How does a small protein grip a surface where aromatic rings sit among acidic side chains, mostly on loops? The rings invite nonpolar packing, while their polar neighbours need water or hydrogen-bond partners. That was the problem posed by this site on a bacterial PAAR repeat-containing protein.

Here is the target: MRAHIYEGDHTTARGTVADGIDGVGYNGRRMGYIGAPVTCPACGTTGRIGKNGERFEQDWYGKVPALEDDLCLCACNPKPRLLASQHEWTVD

And here is the starting design, a 93-residue minibinder: NNLPELTVDLSPAKSAIDYGLVYFGFIYEQILFIARHRLQRVEEIREMIDEMAEAAERFLRENPDLSPAARRRLRESFRYQERHLRRRLRELQ

Folding the sequences together gives this model.
Amino acid sequence: MRAHIYEGDHTTARGTVADGIDGVGYNGRRMGYIGAPVTCPACGTTGRIGKNGERFEQDWYGKVPALEDDLCLCACNPKPRLLASQHEWTVD
Amino acid sequence: NNLPELTVDLSPAKSAIDYGLVYFGFIYEQILFIARHRLQRVEEIREMIDEMAEAAERFLRENPDLSPAARRRLRESFRYQERHLRRRLRELQ
């Protein structure tokens, strides 16, 4: 069971998901997606969400939802992980 | 309502494949949520899954102009969603 990620959710390196899927949201915040930009103060680069583990890839208007523990593909090594702000809406 | 909810807006759907993936993706998420939180009895959840599966099949029939690739993508999604929900239902029993 992995929670959905939303715009504004953070990473283990205090990063922030900076975009979401128009038309799909939770509590006024758009759902995060694979490839969405993520700011990262730890390394000072803007990363992109990368998959961590296999999942069934739902398709919301051409975008695949990001999940809890997906990676922030920034300059950090190891890559930070996404932290879900809610665990009511989970998949997998 | 005090509970945060997943919201889906269908107005951006510009094609039958977008509509099918988003609409049934939302139904799938709703049934998963209901099953996870045990908000309905097992029999009621089974009925929801049956109805979703029937509606998905009807959607494919009502959209005969879908490309073969679009039909495969929709069938793949519908099959996964139904199988996952039925597995979760068995775990509740």

Nothing here was measured at the bench; structures and binding effects alike were computed.

The binder met the target through an N-terminal loop and its first and third helices. Each round tested substitutions against the best design so far, which I'll call the baseline.

## Round 1: Asp18 and Val22

My read on Asp18 to Asn with Val22 to Met: a large predicted loss in affinity. In helix 1, both original residues had rested against the target's Tyr61, and Val22 also against its Trp60. The variant could not be placed reliably, so I can't describe new contacts or apportion blame.

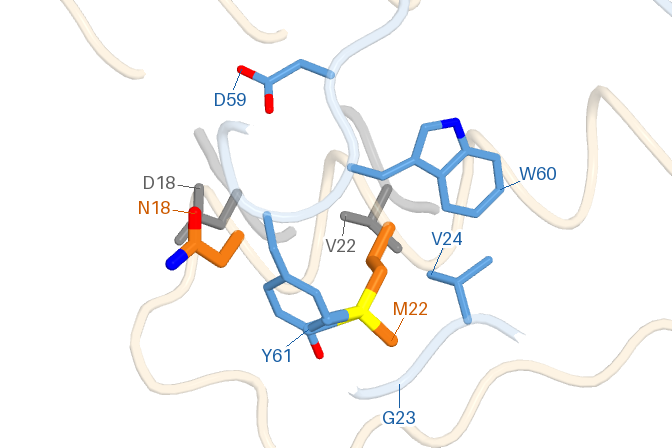
Asp18 to Asn and Val22 to Met near target Trp60 and Tyr61, with old side chains gray, new ones orange and target residues blue. These views use one predicted model apiece and draw its polar contacts as dashes; the text follows the consensus of the predictions, so the two can differ.

## Round 2: Phe26

The predicted effect of Phe26 to Ile, judged against the baseline, was reduced binding. This helix 1 ring had leaned on the target's Trp60, which isoleucine only grazed, presumably for lack of reach. The binder's Thr7 and His37 also lost hydrogen bonds, although its Arg73 gained a salt bridge to target Asp59.

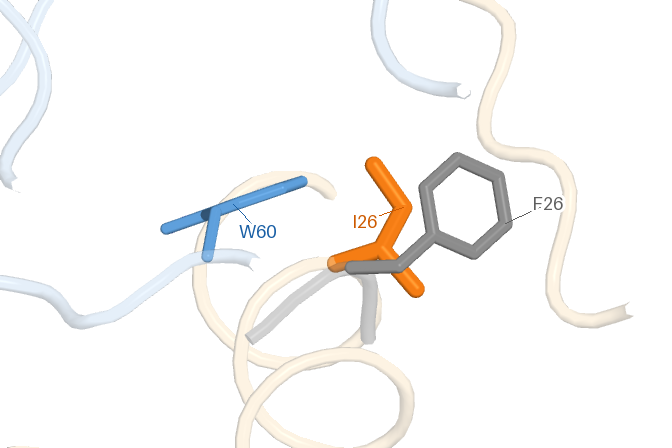
Phe26 to Ile beside target Trp60.

## Round 3: Tyr80

When Tyr80 to Arg was applied, computed binding fell sharply. Either side chain reached from helix 3 to the target's Phe56, so that contact doesn't explain the drop. Elsewhere, binder Tyr28 gained packing and the Arg73 salt bridge reappeared, but losses included the contact between binder Phe26 and target Trp60.

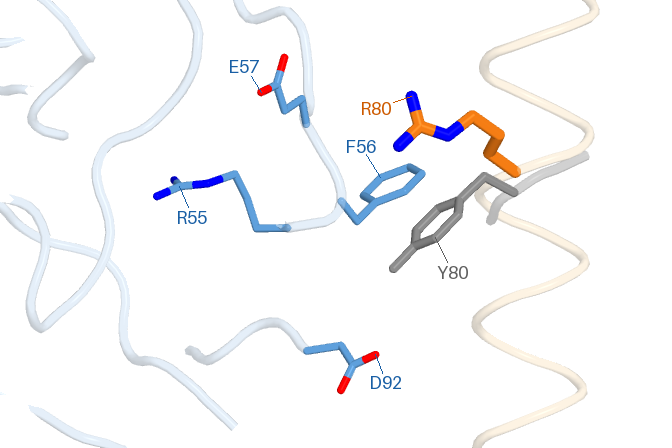
Tyr80 to Arg near target Phe56 and Asp92.

## Round 4: Ala13

Ala13 to Val left a weaker predicted binder. This loop alanine had just brushed the target's Tyr61; valine found no consistent contact, and binder Asp18 came off that same ring. The added bulk may have shifted the loop.

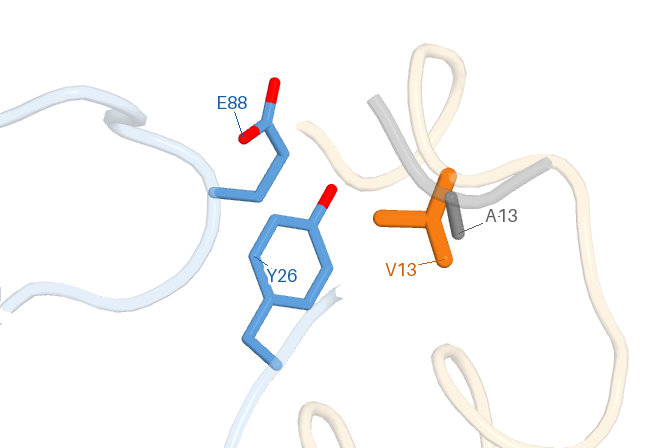
Ala13 to Val with target Tyr26 and Glu88, the old binder overlaid on the new pose.

## Round 5: Glu5 and Val22

The substitutions were Glu5 to Ile and Val22 to Ile, and the modelled hold was much looser. Loop position 5 still only skimmed the target, and Ile22 still met its Trp60 and Tyr61. However, binder Phe26 and Asp18 lost their packing against those rings. Crowding by the larger isoleucine at 22 is plausible, but wasn't tested alone.

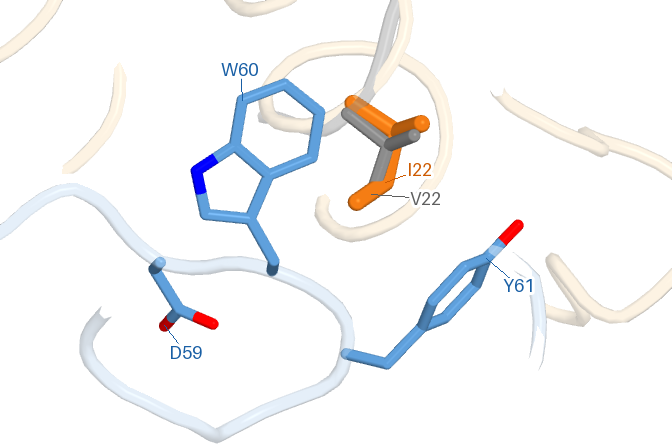
Val22 to Ile beside target Asp59, Trp60 and Tyr61.

## Round 6: Val22

I read Val22 to Pro as a steep loss in predicted affinity. No dependable pose emerged. Proline lacks the backbone hydrogen that a helix uses for bonding, so it probably distorted helix 1 just where valine had met the target's Trp60 and Tyr61.

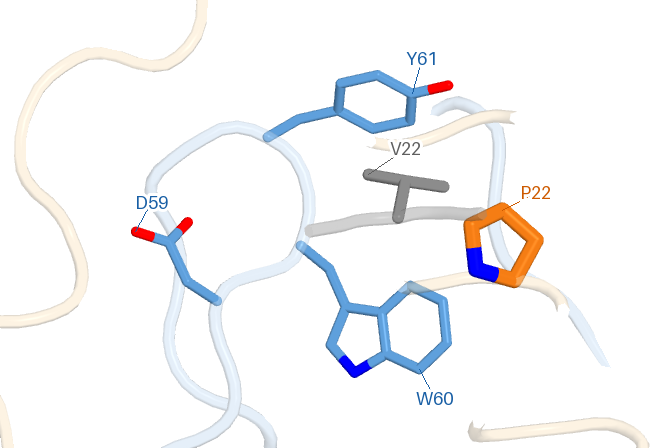
Val22 to Pro near target Trp60 and Tyr61, the variant overlaid on the earlier pose.

## Round 7: Val8

Against the baseline, Val8 to Leu reduced predicted binding. Leucine kept this loop position's contact with the target's Trp60, but binder Asp18 slipped off target Tyr61. Perhaps the longer side chain fitted only by displacing its neighbours.

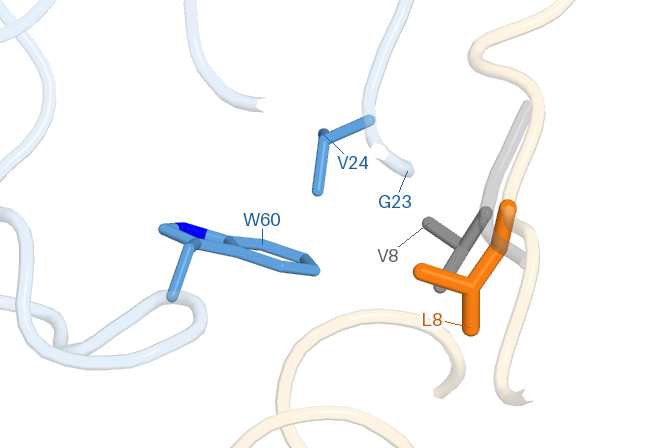
Val8 to Leu near target Gly23, Val24 and Trp60.

## Round 8: Phe26 and Glu29

With Phe26 to Leu and Glu29 to Asp, computed binding went far down. Leucine, like isoleucine earlier, scarcely reached the target's Trp60. Glu29, also in helix 1, had hydrogen-bonded to target His4 and Gln58 while lying against His4, Trp60 and Trp89. Aspartate, one carbon shorter, kept only the Gln58 bond. Both substitutions gave up contacts, so both may have contributed.

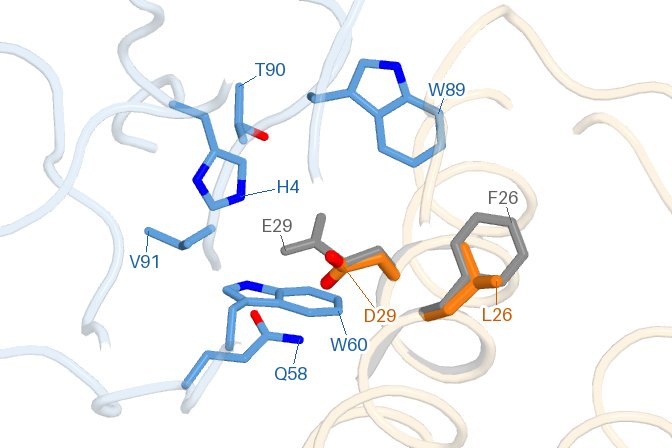
Phe26 to Leu and Glu29 to Asp among target His4, Gln58, Trp60 and Trp89.

## Round 9: Glu5 and Ala13

Glu5 to Gln with Ala13 to Leu left a far weaker predicted binder. Both original loop residues had made only glancing contact, and the variant had no trustworthy pose. Trouble with bulk at 13 would fit round 4, though the contacts can't settle it.

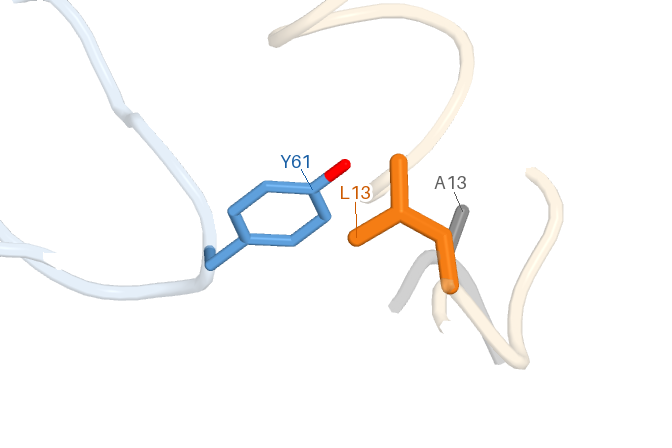
Ala13 to Leu near target Tyr61, the variant overlaid on the earlier pose.

## Round 10: Tyr80 and Gln81

The substitutions were Tyr80 to His and Gln81 to Phe, and the modelled hold was tighter. Histidine kept a smaller ring against the target's Phe56. Next door in helix 3, phenylalanine lightly touched target Phe56 and Gln58, where glutamine had made no lasting contact.

Binder Tyr28 also settled against Gln58, and binder Arg73 formed its salt bridge to target Asp59. That bridge had appeared in losing variants too, so it is a poor explanation by itself. Neither substitution earns sole credit, and both went into the new baseline.

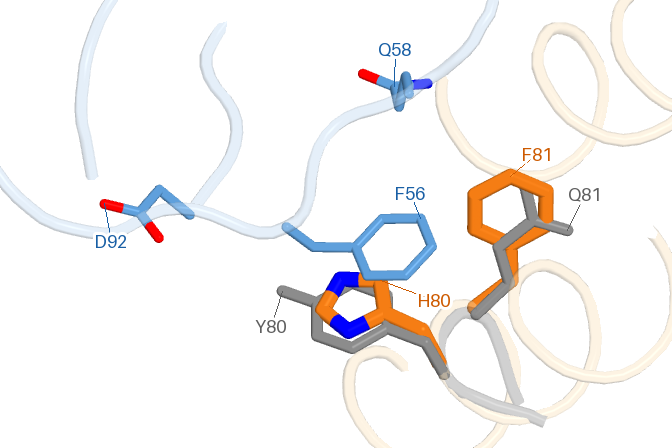
Tyr80 to His and Gln81 to Phe near target Phe56, Gln58 and Asp92.

## Round 11: Leu21 and Tyr28

My read on Leu21 to Met with Tyr28 to Glu, both in helix 1: a large predicted loss in affinity. Methionine preserved the contact with target Asp59, but glutamate hardly touched target Gln58, where tyrosine had packed. Binder Leu32 and Ser77 lost contacts too. Trading a ring for a negative charge near an acidic loop could be costly, though methionine may share the blame.

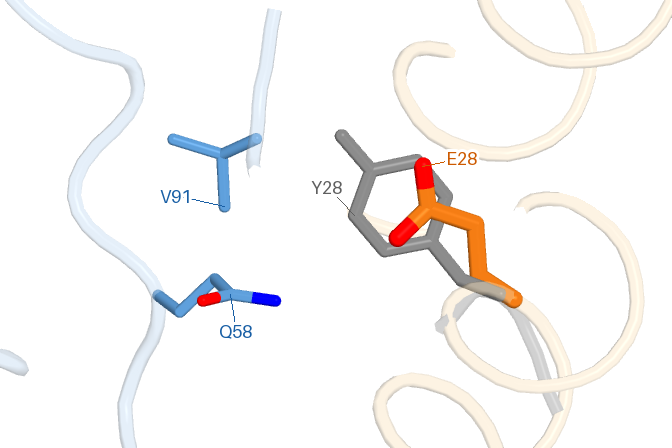
Tyr28 to Glu near target Gln58 and Val91.

## Round 12: Pro12

The predicted effect of Pro12 to Leu was improved binding. Proline had rested on the target's Tyr61; leucine kept that contact and also reached its Asp22. The longer nonpolar side chain probably let the binder's loop cover more surface. This substitution joined the baseline.

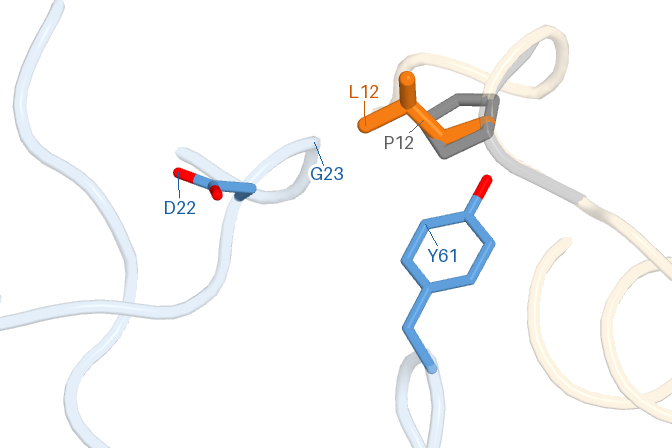
Pro12 to Leu beside target Asp22, Gly23 and Tyr61.

## Round 13: Glu29

When Glu29 to Thr was applied, computed binding went down. Threonine retained only the packing against target Trp89, losing the hydrogen bonds to target His4 and Gln58. Together with the aspartate variant, this suggested that the position needed glutamate's length as well as its polar tip.

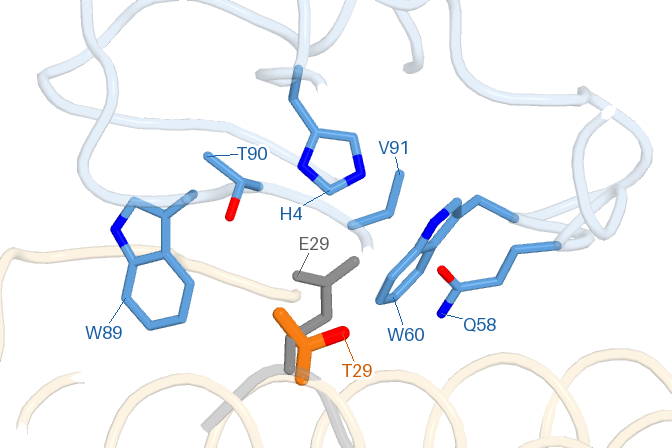
Glu29 to Thr among target His4, Gln58, Trp60 and Trp89.

## Round 14: Glu76 and His80

Glu76 to Tyr with His80 to Leu left a weaker predicted binder. In helix 3, tyrosine lost glutamate's faint contact with the target's Phe56. Leucine still met that ring, while binder Phe81 moved onto it and Ser77 came away. These exchanges don't clearly explain the decline.

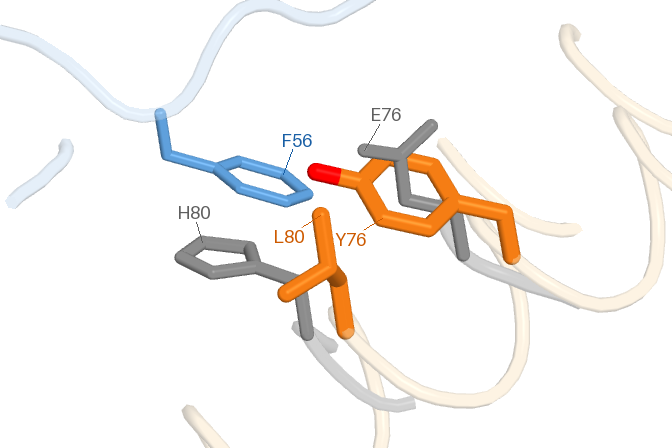
Glu76 to Tyr and His80 to Leu around target Phe56.

## Round 15: Asp18

The substitution was Asp18 to Gln, and the modelled hold was about the same. Glutamine still lay against the target's Tyr61, suggesting that a negative charge was dispensable here. Binder Arg36 lost a hydrogen bond to target Thr90 without evident cost. The baseline kept aspartate.

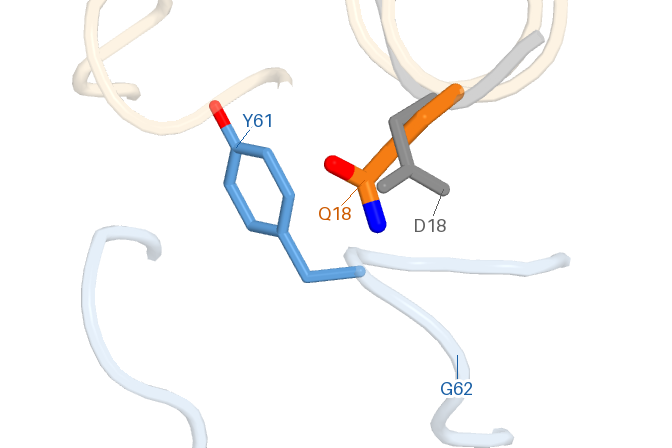
Asp18 to Gln beside target Tyr61 and Gly62.

## Round 16: Thr7

I read Thr7 to His as making no real difference to predicted affinity. The side-chain hydrogen bond to target Gly25 disappeared, but the bond between their backbones survived, which may explain this loop position's tolerance. The baseline kept threonine.

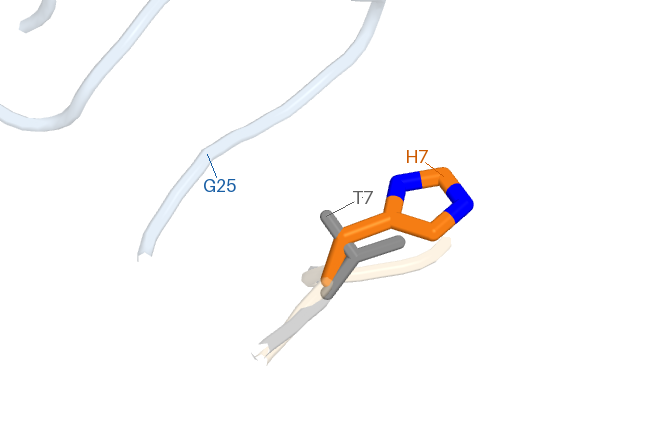
Thr7 to His beside target Gly25.

## What the predictions favored

The best design carried Pro12 to Leu, Tyr80 to His and Gln81 to Phe. It was predicted to bind far better than the start, with a confidently modelled interface.

Here is its sequence: NNLPELTVDLSLAKSAIDYGLVYFGFIYEQILFIARHRLQRVEEIREMIDEMAEAAERFLRENPDLSPAARRRLRESFRHFERHLRRRLRELQ

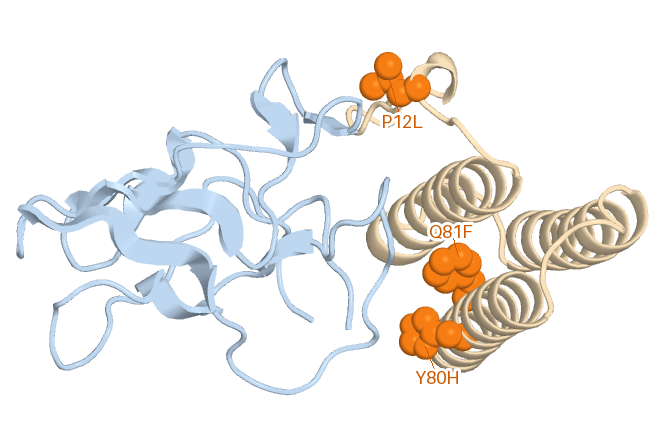
The final complex, with the target pale blue, the binder pale orange and the substituted side chains as orange spheres.

So what did this target want? The predictions favored closely fitted nonpolar packing around its Trp60 and Tyr61: valines at binder positions 8 and 22, phenylalanine at 26 and leucine at 12. They favored glutamate at 29, long enough to bridge target His4 and Gln58. Near target Phe56 and Gln58, they preferred binder His80 and Phe81 together, with Tyr28 retained.

Binder positions 7 and 9 supplied backbone hydrogen bonds to target Gly25 and Gly23. Binder Leu6 and Phe33 covered target Trp89, though neither was varied. Position 7 tolerated histidine, and 18 tolerated glutamine.

The predictions argued against extra bulk at 8 or 13, shorter side chains at 26 or 29, arginine at 80 and proline at 22. Larger residues at 22 and an acid at 28 also fared badly, but only in paired substitutions, so take those as softer warnings.